# Substitutions in a nanobody against a WD40 repeat protein

The target is a WD40 repeat domain-containing protein from Actinomycetes, or possibly one domain of it.

Target sequence: MNGRTMVVAVGADNALHRWDLTTQEPIGAPMTGHTDRIQTLGTATVAGRAIAVTGSDDATTRVWDLASGHQIGDPITGHHLQMVTETAGTPVAVTASEDGIRVWDLTLATR

Starting nanobody, numbered sequentially along the chain: DVQLVESGGGLVHPGGSLRLSCAASGRTISDYAVGWFRQAPGKDREFVAAIGPRSDFAYYADSVQGRFTISRDNDKNSVYLQMNSLKPEDTAVYYCAANGYFYLSTSRSDYDYWGRGTQVTVSS

Computed backbone of the complex, before any changes:
């Protein structure tokens, strides 16, 4: 715990926004990349690293480093984010497509 | 590339148990998501169960949930499918499959490496 309480929210600008709950001020710039409405947001901590996962009507799922505000890796295309959860101690993202589901190990996807 | 060999199939009566093994060579299986698929005569391969890379996270088809257990033994470079309370509708050739991605999948098209299969027959 780094002594900062952060709130993460989706804006009408198709971006992810971070706020410091104590000061009620924005943390950095909006995290941009999505070109349409963000429908699903989940968060997790991976090895002390706070991340967000977003699913959008632009048909992508994106992973974000909440400390830097940068996207991690390339967008995942053709899949719809269903949830971010933890199972057996492993943080995972669950996505769906026409062919089935994929369960993404976030400890690997954030490297 | 990883090579996969299934074993442990056979003939059992309904209600019986079998354990299938998927032995890997060429690469370390723990770096892969591993799935089991099965194909009954005249049907497409269908998803049975999968286990994620480097983890114990597993996902099961509804038809086998509570009866089958997938597990990993990294010392033997192997993945297992314990099949309990077997039914005639479980009769099929069972295939082990692997992918090198960061996810497990229920779709057979997401798997790049396949074994040749092992026959499981459940009959009275």
């Amino acid at each position: 715990m780094n002594g900062r309480t952060m709130v993460v929210a989706v804006g009408a600008d198709n971006a992810l926004h971070r706020w410091d709950l104590t000061t009620q001020e924005p943390i950095g710039a909006p995290m941009t990349g999505h070109t349409d409405r963000i429908q699903t947001l989940g968060t997790a901590t991976v090895a002390g690293r706070a991340i967000a996962v977003t699913g959008s009507d632009d048909a992508t799922t994106r992973v974000w480093d909440l400390a830097s505000g940068h996207q991690i890796g390339d967008p995942i295309t053709g899949h719809h984010l269903q949830m971010v959860t933890e199972t057996a101690g492993t943080p995972v993202a669950v996505t769906a497509s026409e062919d089935g589901i994929r369960v993404w190990d976030l400890t690997l996807a954030t490297r | 590339d990883v090579q996969l060999v299934e074993s442990g199939g056979g003939l059992v009566h309904p209600g019986g148990s079998l354990r299938l093994s998927c032995a890997a060579s060429g690469r370390t299986i723990s770096d892969y998501a591993v799935g089991w698929f099965r194909q009954a005569p005249g049907k497409d391969r269908e998803f049975v169960a999968a286990i994620g890379p480097r983890s114990d996270f597993a996902y099961y088809a509804d038809s086998v949930q509570g009866r089958f257990t997938i597990s990993r033994d990294n010392d033997k470079n192997s993945v297992y499918l314990q099949m309990n309370s077997l039914k005639p509708e479980d009769t099929a050739v069972y295939y082990c499959a692997a992918n090198g991605y960061f996810y497990l999948s229920t779709s057979r098209s997401d798997y790049d490496y396949w074994g040749r299969g092992t026959q499981v027959t459940v009959s009275s």

Every structure and binding effect described here is a computed prediction, and none has been measured.

## CDR2 and CDR3 along the target strand

What happens with arginine in place of the nanobody's Tyr59? The variant is predicted to bind far more weakly than its parent, the best design so far, which here is the starting one. In CDR2, Tyr59 rests against target Ile101, whereas the arginine variant cannot be placed reliably on the target. A flexible, charged side chain is probably a poor partner for that hydrophobic residue.

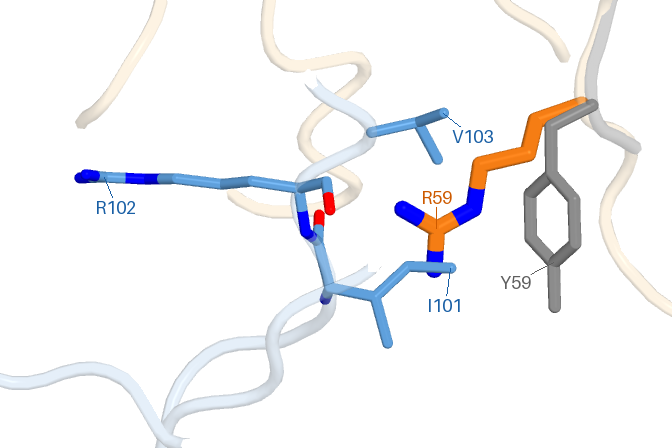
Arginine in place of Tyr59, overlaid on the parent's pose near target Ile101, Arg102 and Val103, with the old side chain gray, the new one orange and the target blue. Throughout, dashed lines are the polar contacts of just the one model drawn; the description keeps to bonds found in a majority of the models.

What about histidine in place of Thr106, in CDR3? This is computed to be strongly unfavorable. Thr106 pairs its backbone with that of target Ile101, with further hydrogen bonding and packing to the same residue. The variant has no dependable binding position, perhaps because a ring does not fit so close to the target strand.

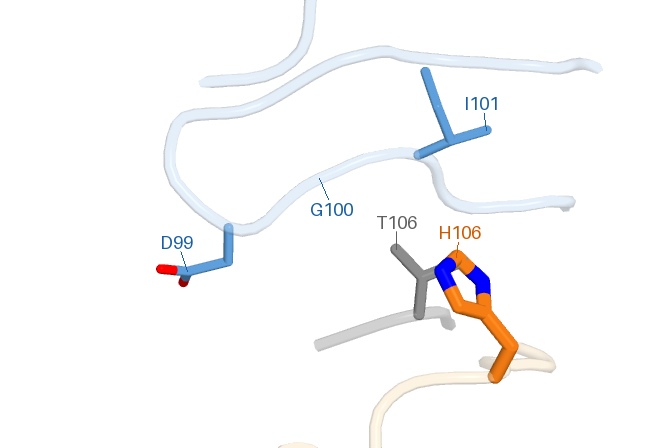
Histidine in place of Thr106, beside target Asp99, Gly100 and Ile101.

How does the nanobody fare with glycine in place of Tyr103 and leucine in place of Asp110? It underperforms badly in silico. Tyr103 lies against target Arg102 and Trp104, while Asp110 forms a salt bridge with that arginine. Losing either the ring or the charge could explain why no convincing complex emerges.

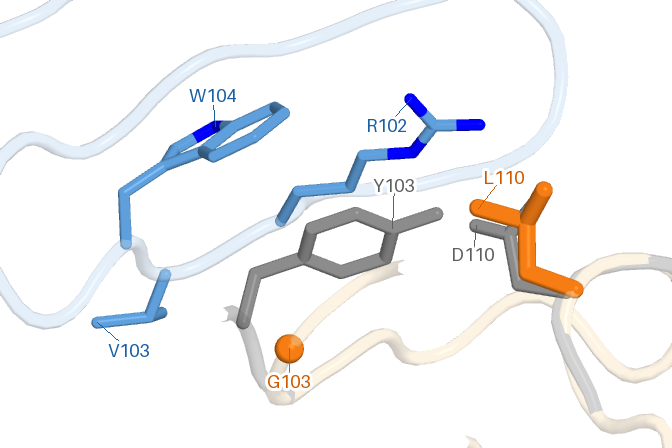
Glycine in place of Tyr103 and leucine in place of Asp110, overlaid on the parent's pose by target Arg102, Val103 and Trp104.

What does tryptophan do in place of both Tyr103 and Leu104? The result is expected to be a much weaker binder. Leu104 touches target Val103 and shares a backbone hydrogen bond with it, right beside the Tyr103 contacts. The variant's placement is uncertain, and the bulkier rings may keep the backbones from meeting.

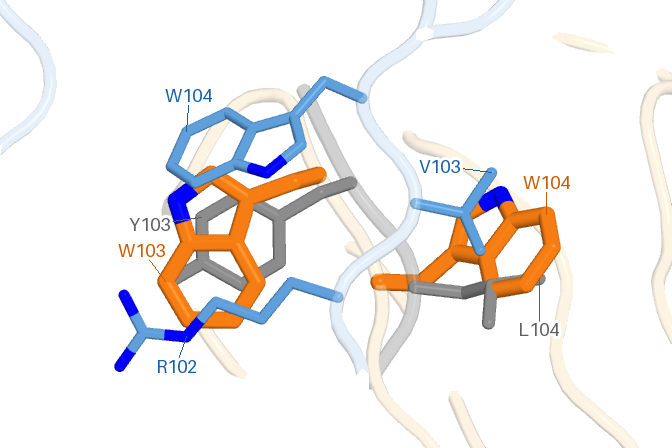
Tryptophan in place of Tyr103 and Leu104, near target Arg102, Val103 and Trp104.

And glycine in place of Ser105, together with asparagine in place of Asp110? This pair is far inferior by the score. Ser105 only grazes target Ile101 and Arg102, but glycine could loosen the loop between the backbone-paired Leu104 and Thr106. Asparagine keeps the shape of Asp110 without the charge that attracts target Arg102. Either change might account for the lack of a well-defined complex.

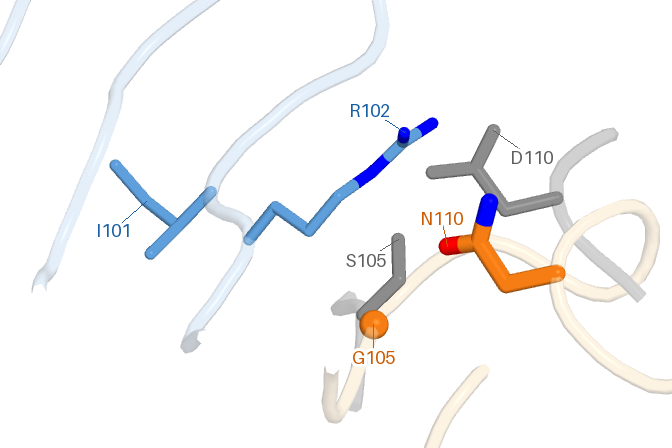
Glycine in place of Ser105 and asparagine in place of Asp110, with target Ile101 and Arg102.

What follows from isoleucine in place of Tyr103, with nothing else changed? The nanobody is predicted to bind much more weakly, and it no longer docks convincingly. Hydrophobicity alone seems insufficient here. A flat aromatic ring can lie along target Arg102 and Trp104 in a way that a short, branched side chain probably cannot.

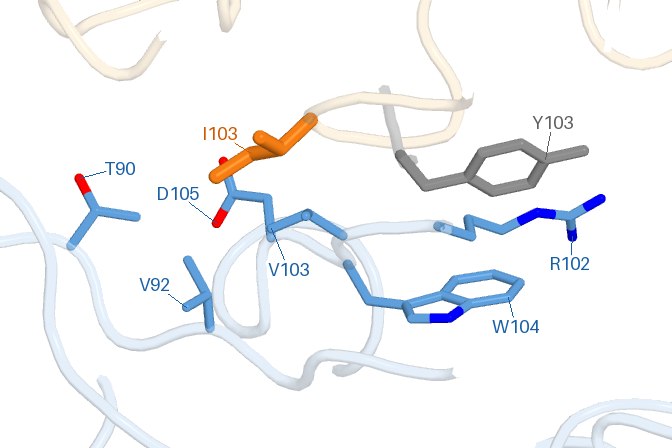
Isoleucine in place of Tyr103, with target residues including Arg102, Val103 and Trp104.

How about tryptophan in place of Tyr59 and methionine in place of Asp110? The combination is computed to be highly unfavorable. It enlarges the ring that meets target Ile101 and removes the charge that pairs with target Arg102. With no trustworthy structure for the variant, and both changes made at once, their effects cannot be separated.

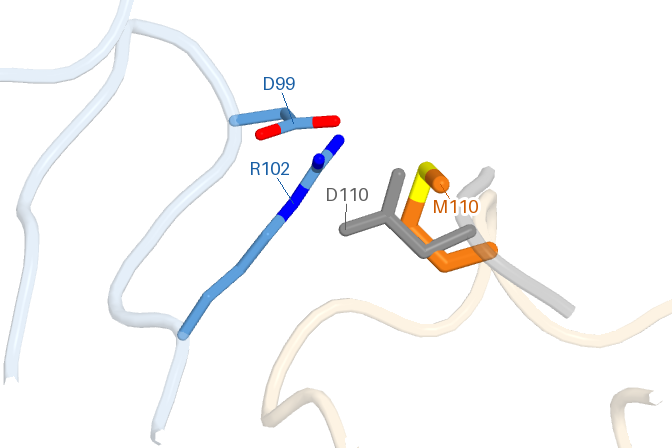
Methionine in place of Asp110, near target Asp99 and Arg102.

Does glutamate in place of Ser105 make a difference? Yes, it underperforms the parent by a wide margin in silico. An acid near target Arg102 might look attractive, yet the variant finds no clear seat on the target. The serine's faint contacts do not explain this, though the loop may have room only for a small residue.

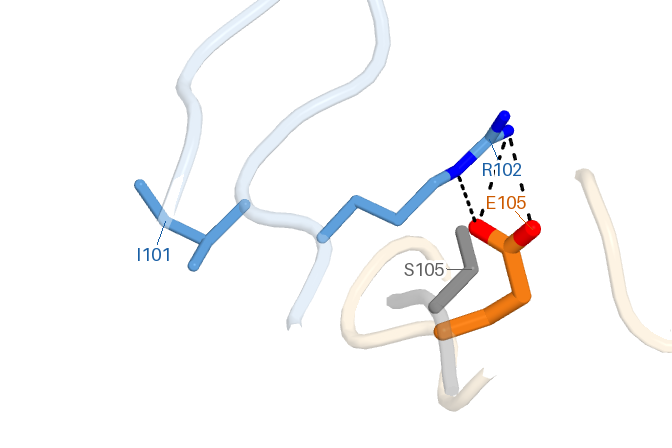
Glutamate in place of Ser105, beside target Ile101 and Arg102.

What comes of tryptophan in place of Phe57 with arginine in place of Tyr59? This variant is expected to be a far weaker binder. In the parent, Phe57 sits against target Thr87 and Val103, while the variant's contacts are unresolved. Arg59 was already very costly alone, so little can be concluded about the tryptophan.

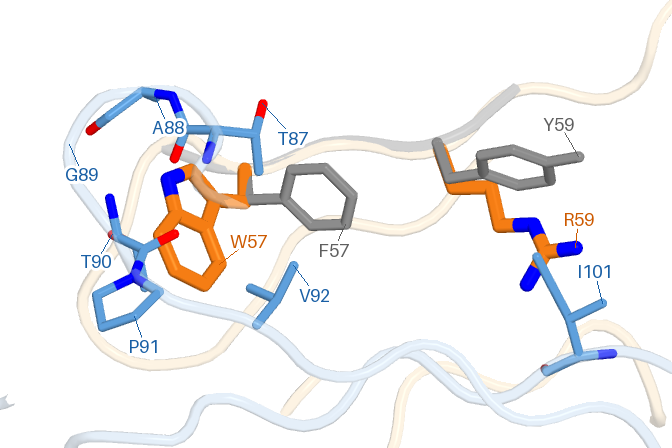
Tryptophan in place of Phe57 and arginine in place of Tyr59, overlaid on the parent's pose near target Thr87 through Val92 and Ile101.

What is the effect of leucine in place of Ser109 and lysine in place of Asp110? The variant is greatly inferior by the score, and its orientation on the target is unclear. Ser109 merely brushes target Asp99. Lysine would bring a positive charge toward target Arg102 where the salt bridge was, a plausible source of repulsion, although the leucine may contribute too.

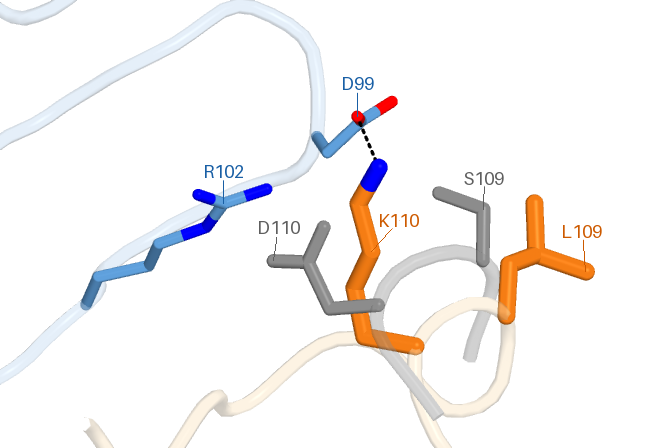
Leucine in place of Ser109 and lysine in place of Asp110, with target Asp99 and Arg102.

What does threonine in place of Asp110 do on its own? It is computed to be strongly unfavorable, leaving no reliable bound arrangement. Threonine is small and polar but cannot form a salt bridge with target Arg102. This is the clearest sign that the negative charge matters, and it agrees with every paired substitution that removed Asp110.

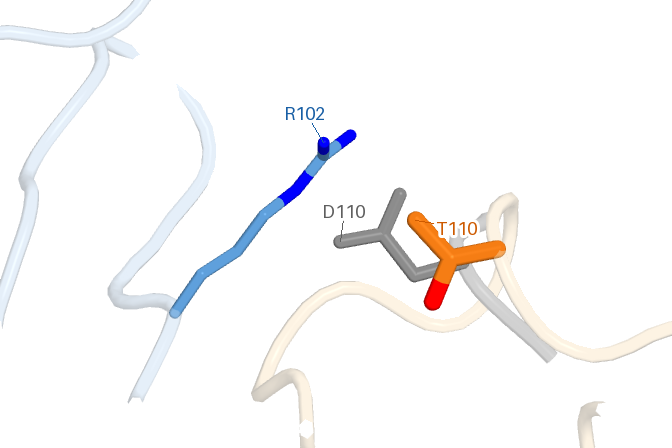
Threonine in place of Asp110, next to target Arg102.

How do phenylalanine in place of Tyr59 and leucine in place of Ser105 fare together? The variant is predicted to bind far more weakly, so the starting design remains the parent. Phenylalanine keeps the ring that meets target Ile101 but drops its hydroxyl, and leucine adds bulk near target Ile101 and Arg102. No credible complex results. Crowding at nanobody position 105 would fit the glutamate result, but the lost hydroxyl could also matter.

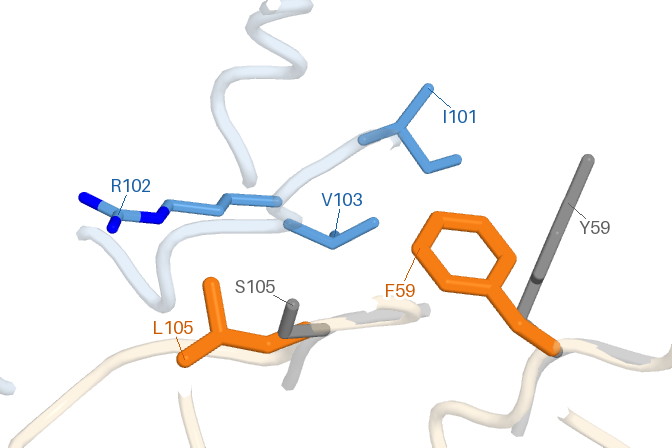
Phenylalanine in place of Tyr59 and leucine in place of Ser105, overlaid on the parent's pose by target Ile101, Arg102 and Val103.

## CDR2 beside the target helix

What happens with serine in place of Pro53 and glycine in place of Tyr101? This variant outperforms the parent in silico and becomes the new parent. Pro53 leans on Leu108 in the target helix, whereas Ser53 only skims target Asp105 and Leu108. Neither residue at nanobody position 101 keeps a steady contact. The contacts do not explain the gain, and either substitution could be responsible, possibly by letting a loop relax.

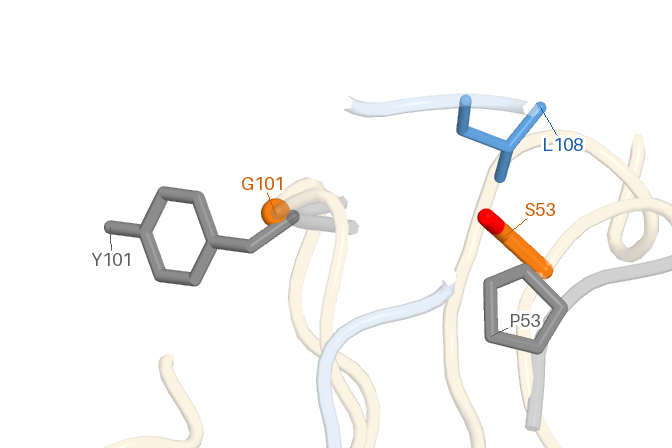
Serine in place of Pro53 and glycine in place of Tyr101, with target Leu108.

## The target strands and the adjoining loop

What about threonine in place of Phe57 and lysine in place of Ser107? The result is expected to be a much weaker binder than the new parent, with no settled position on the target. Threonine offers less hydrophobic surface to target Thr87 and Val103. Ser107 sits against Asp99 in a target loop, where lysine might be too long despite its complementary charge. Neither effect is isolated.

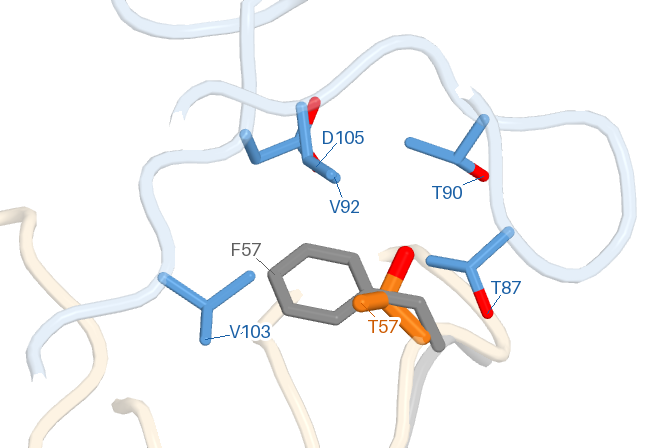
Threonine in place of Phe57, overlaid on the parent's pose among target Thr87, Thr90, Val92, Val103 and Asp105.

How does valine do in place of Thr106? It is far inferior by the score. In this parent, Thr106 still hydrogen-bonds to the backbone of target Ile101, while the variant's binding mode is undetermined. Valine has nearly the same shape but lacks the hydroxyl. Together with the histidine result, this suggests a need for a compact side chain that can hydrogen-bond.

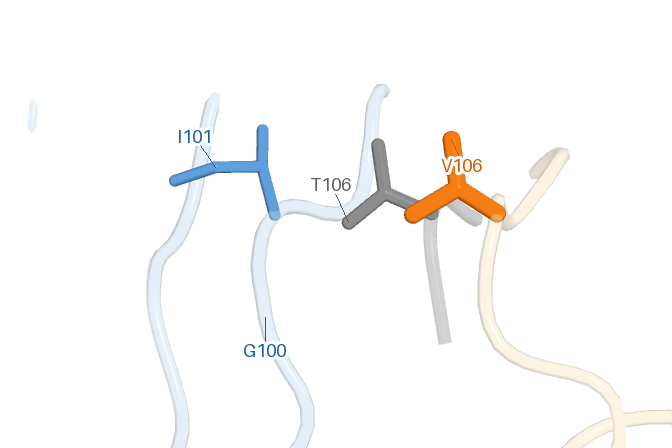
Valine in place of Thr106, beside target Gly100 and Ile101.

And isoleucine in place of Phe57? This variant is predicted to bind more tightly, and the substitution is kept. Where the ring met target Thr87 and Val103, Ile57 nestles against target Thr87, Thr90, Val92 and Asp105. A branched hydrocarbon may follow this uneven strand surface better than a flat ring. Threonine is branched too, but it is smaller and more polar, and it came with a second change.

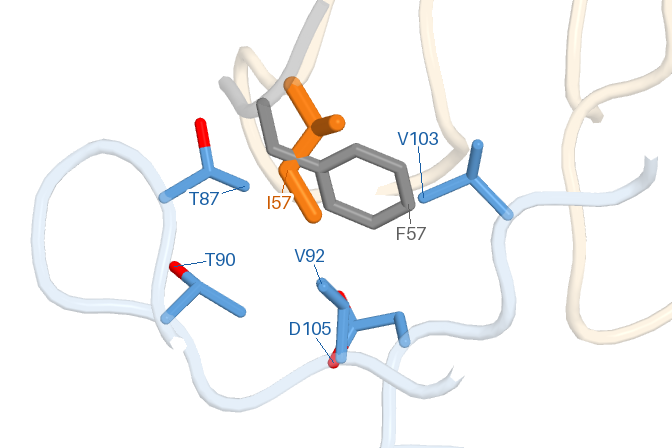
Isoleucine in place of Phe57, among target Thr87, Thr90, Val92, Val103 and Asp105.

## The target helix and the interface rim

What comes of leucine in place of the nanobody's Asn99 and lysine in place of its Phe102? The pair is computed to be favorable, and both pass into the parent. Lys102 does what Phe102 did, pairing its backbone with target Asp105 and resting on target Leu108 and Ala109. Nanobody position 99 has no lasting contact before or after. Lysine's hydrocarbon stem may supply the packing, and leucine may support the loop, but the unchanged contacts do not reveal which substitution helps.

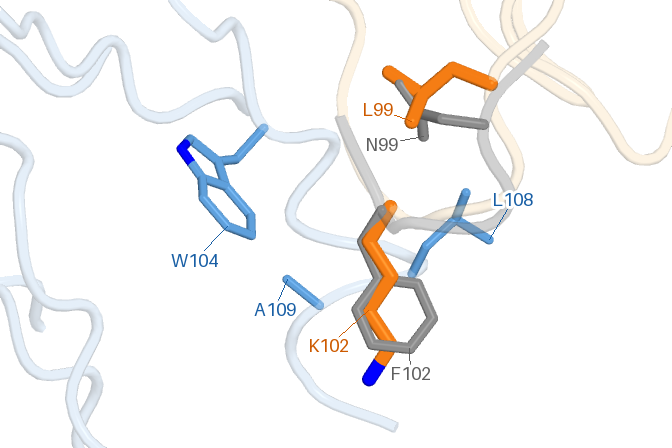
Leucine in place of Asn99 and lysine in place of Phe102, with target Trp104, Leu108 and Ala109.

Do valine in place of Ile29 and glycine in place of Arg54 change anything? The variant is about level with the parent by the score, and it is not carried forward. Neither position, in CDR1 and CDR2 respectively, holds a steady target contact before or after. In the starting design Arg54 touched target Leu108 and lay near the like charge of target Arg111, but those contacts are already absent in this parent, which may be why its removal matters so little.

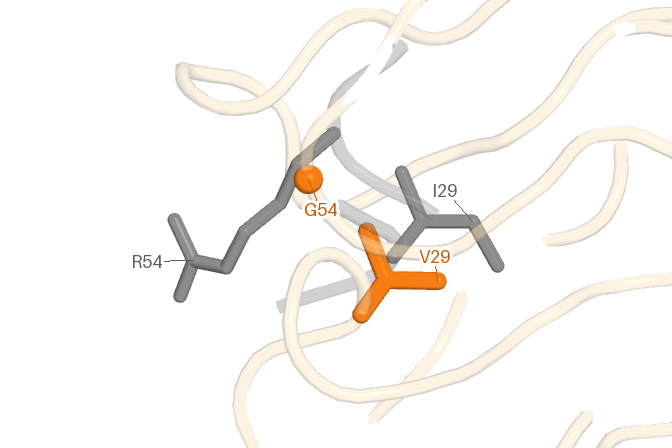
Valine in place of Ile29 and glycine in place of Arg54, with no target residue close enough to be drawn.

## The whole interface

The best design overall carries Ser53, Ile57, Leu99, Gly101 and Lys102. It is predicted to bind far more tightly than the starting nanobody, though confidence in its modelled interface is only moderate.

Final sequence: DVQLVESGGGLVHPGGSLRLSCAASGRTISDYAVGWFRQAPGKDREFVAAIGSRSDIAYYADSVQGRFTISRDNDKNSVYLQMNSLKPEDTAVYYCAALGGKYLSTSRSDYDYWGRGTQVTVSS

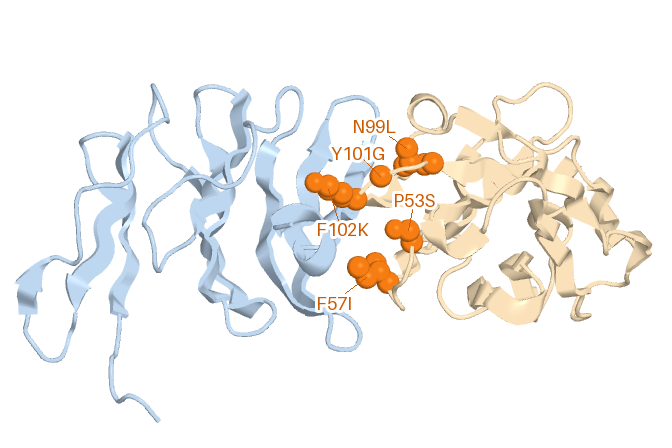
The final complex, with the target pale blue, the nanobody pale orange and the side chains that differ from the start as orange spheres.

The predictions favor a binder whose CDR3 runs along the target strand, with the backbones of binder residues 102, 104 and 106 hydrogen-bonded to target Asp105, Val103 and Ile101, respectively. Within that loop, they favor tyrosine at 103 against target Arg102 and Trp104, the small hydroxyl-bearing threonine at 106, and aspartate at 110 for the salt bridge to target Arg102. The best design also keeps leucine at 104 and serines at 105 and 107. Binder position 102 accepts either phenylalanine or lysine against the target helix.

In CDR2, the favored arrangement has a branched hydrophobic residue at 57 over target Thr87, Thr90 and Val92, Tyr59 on target Ile101, and Ser55 hydrogen-bonded to target Asp105.

The predictions argue against removing the binder's charge at 110, its ring at 103 or its hydroxyl at 106, and against arginine at 59 or glutamate at 105. They favor preserving the stretch from Tyr103 to Asp110 and seeking gains at position 57 and in the surrounding loop residues.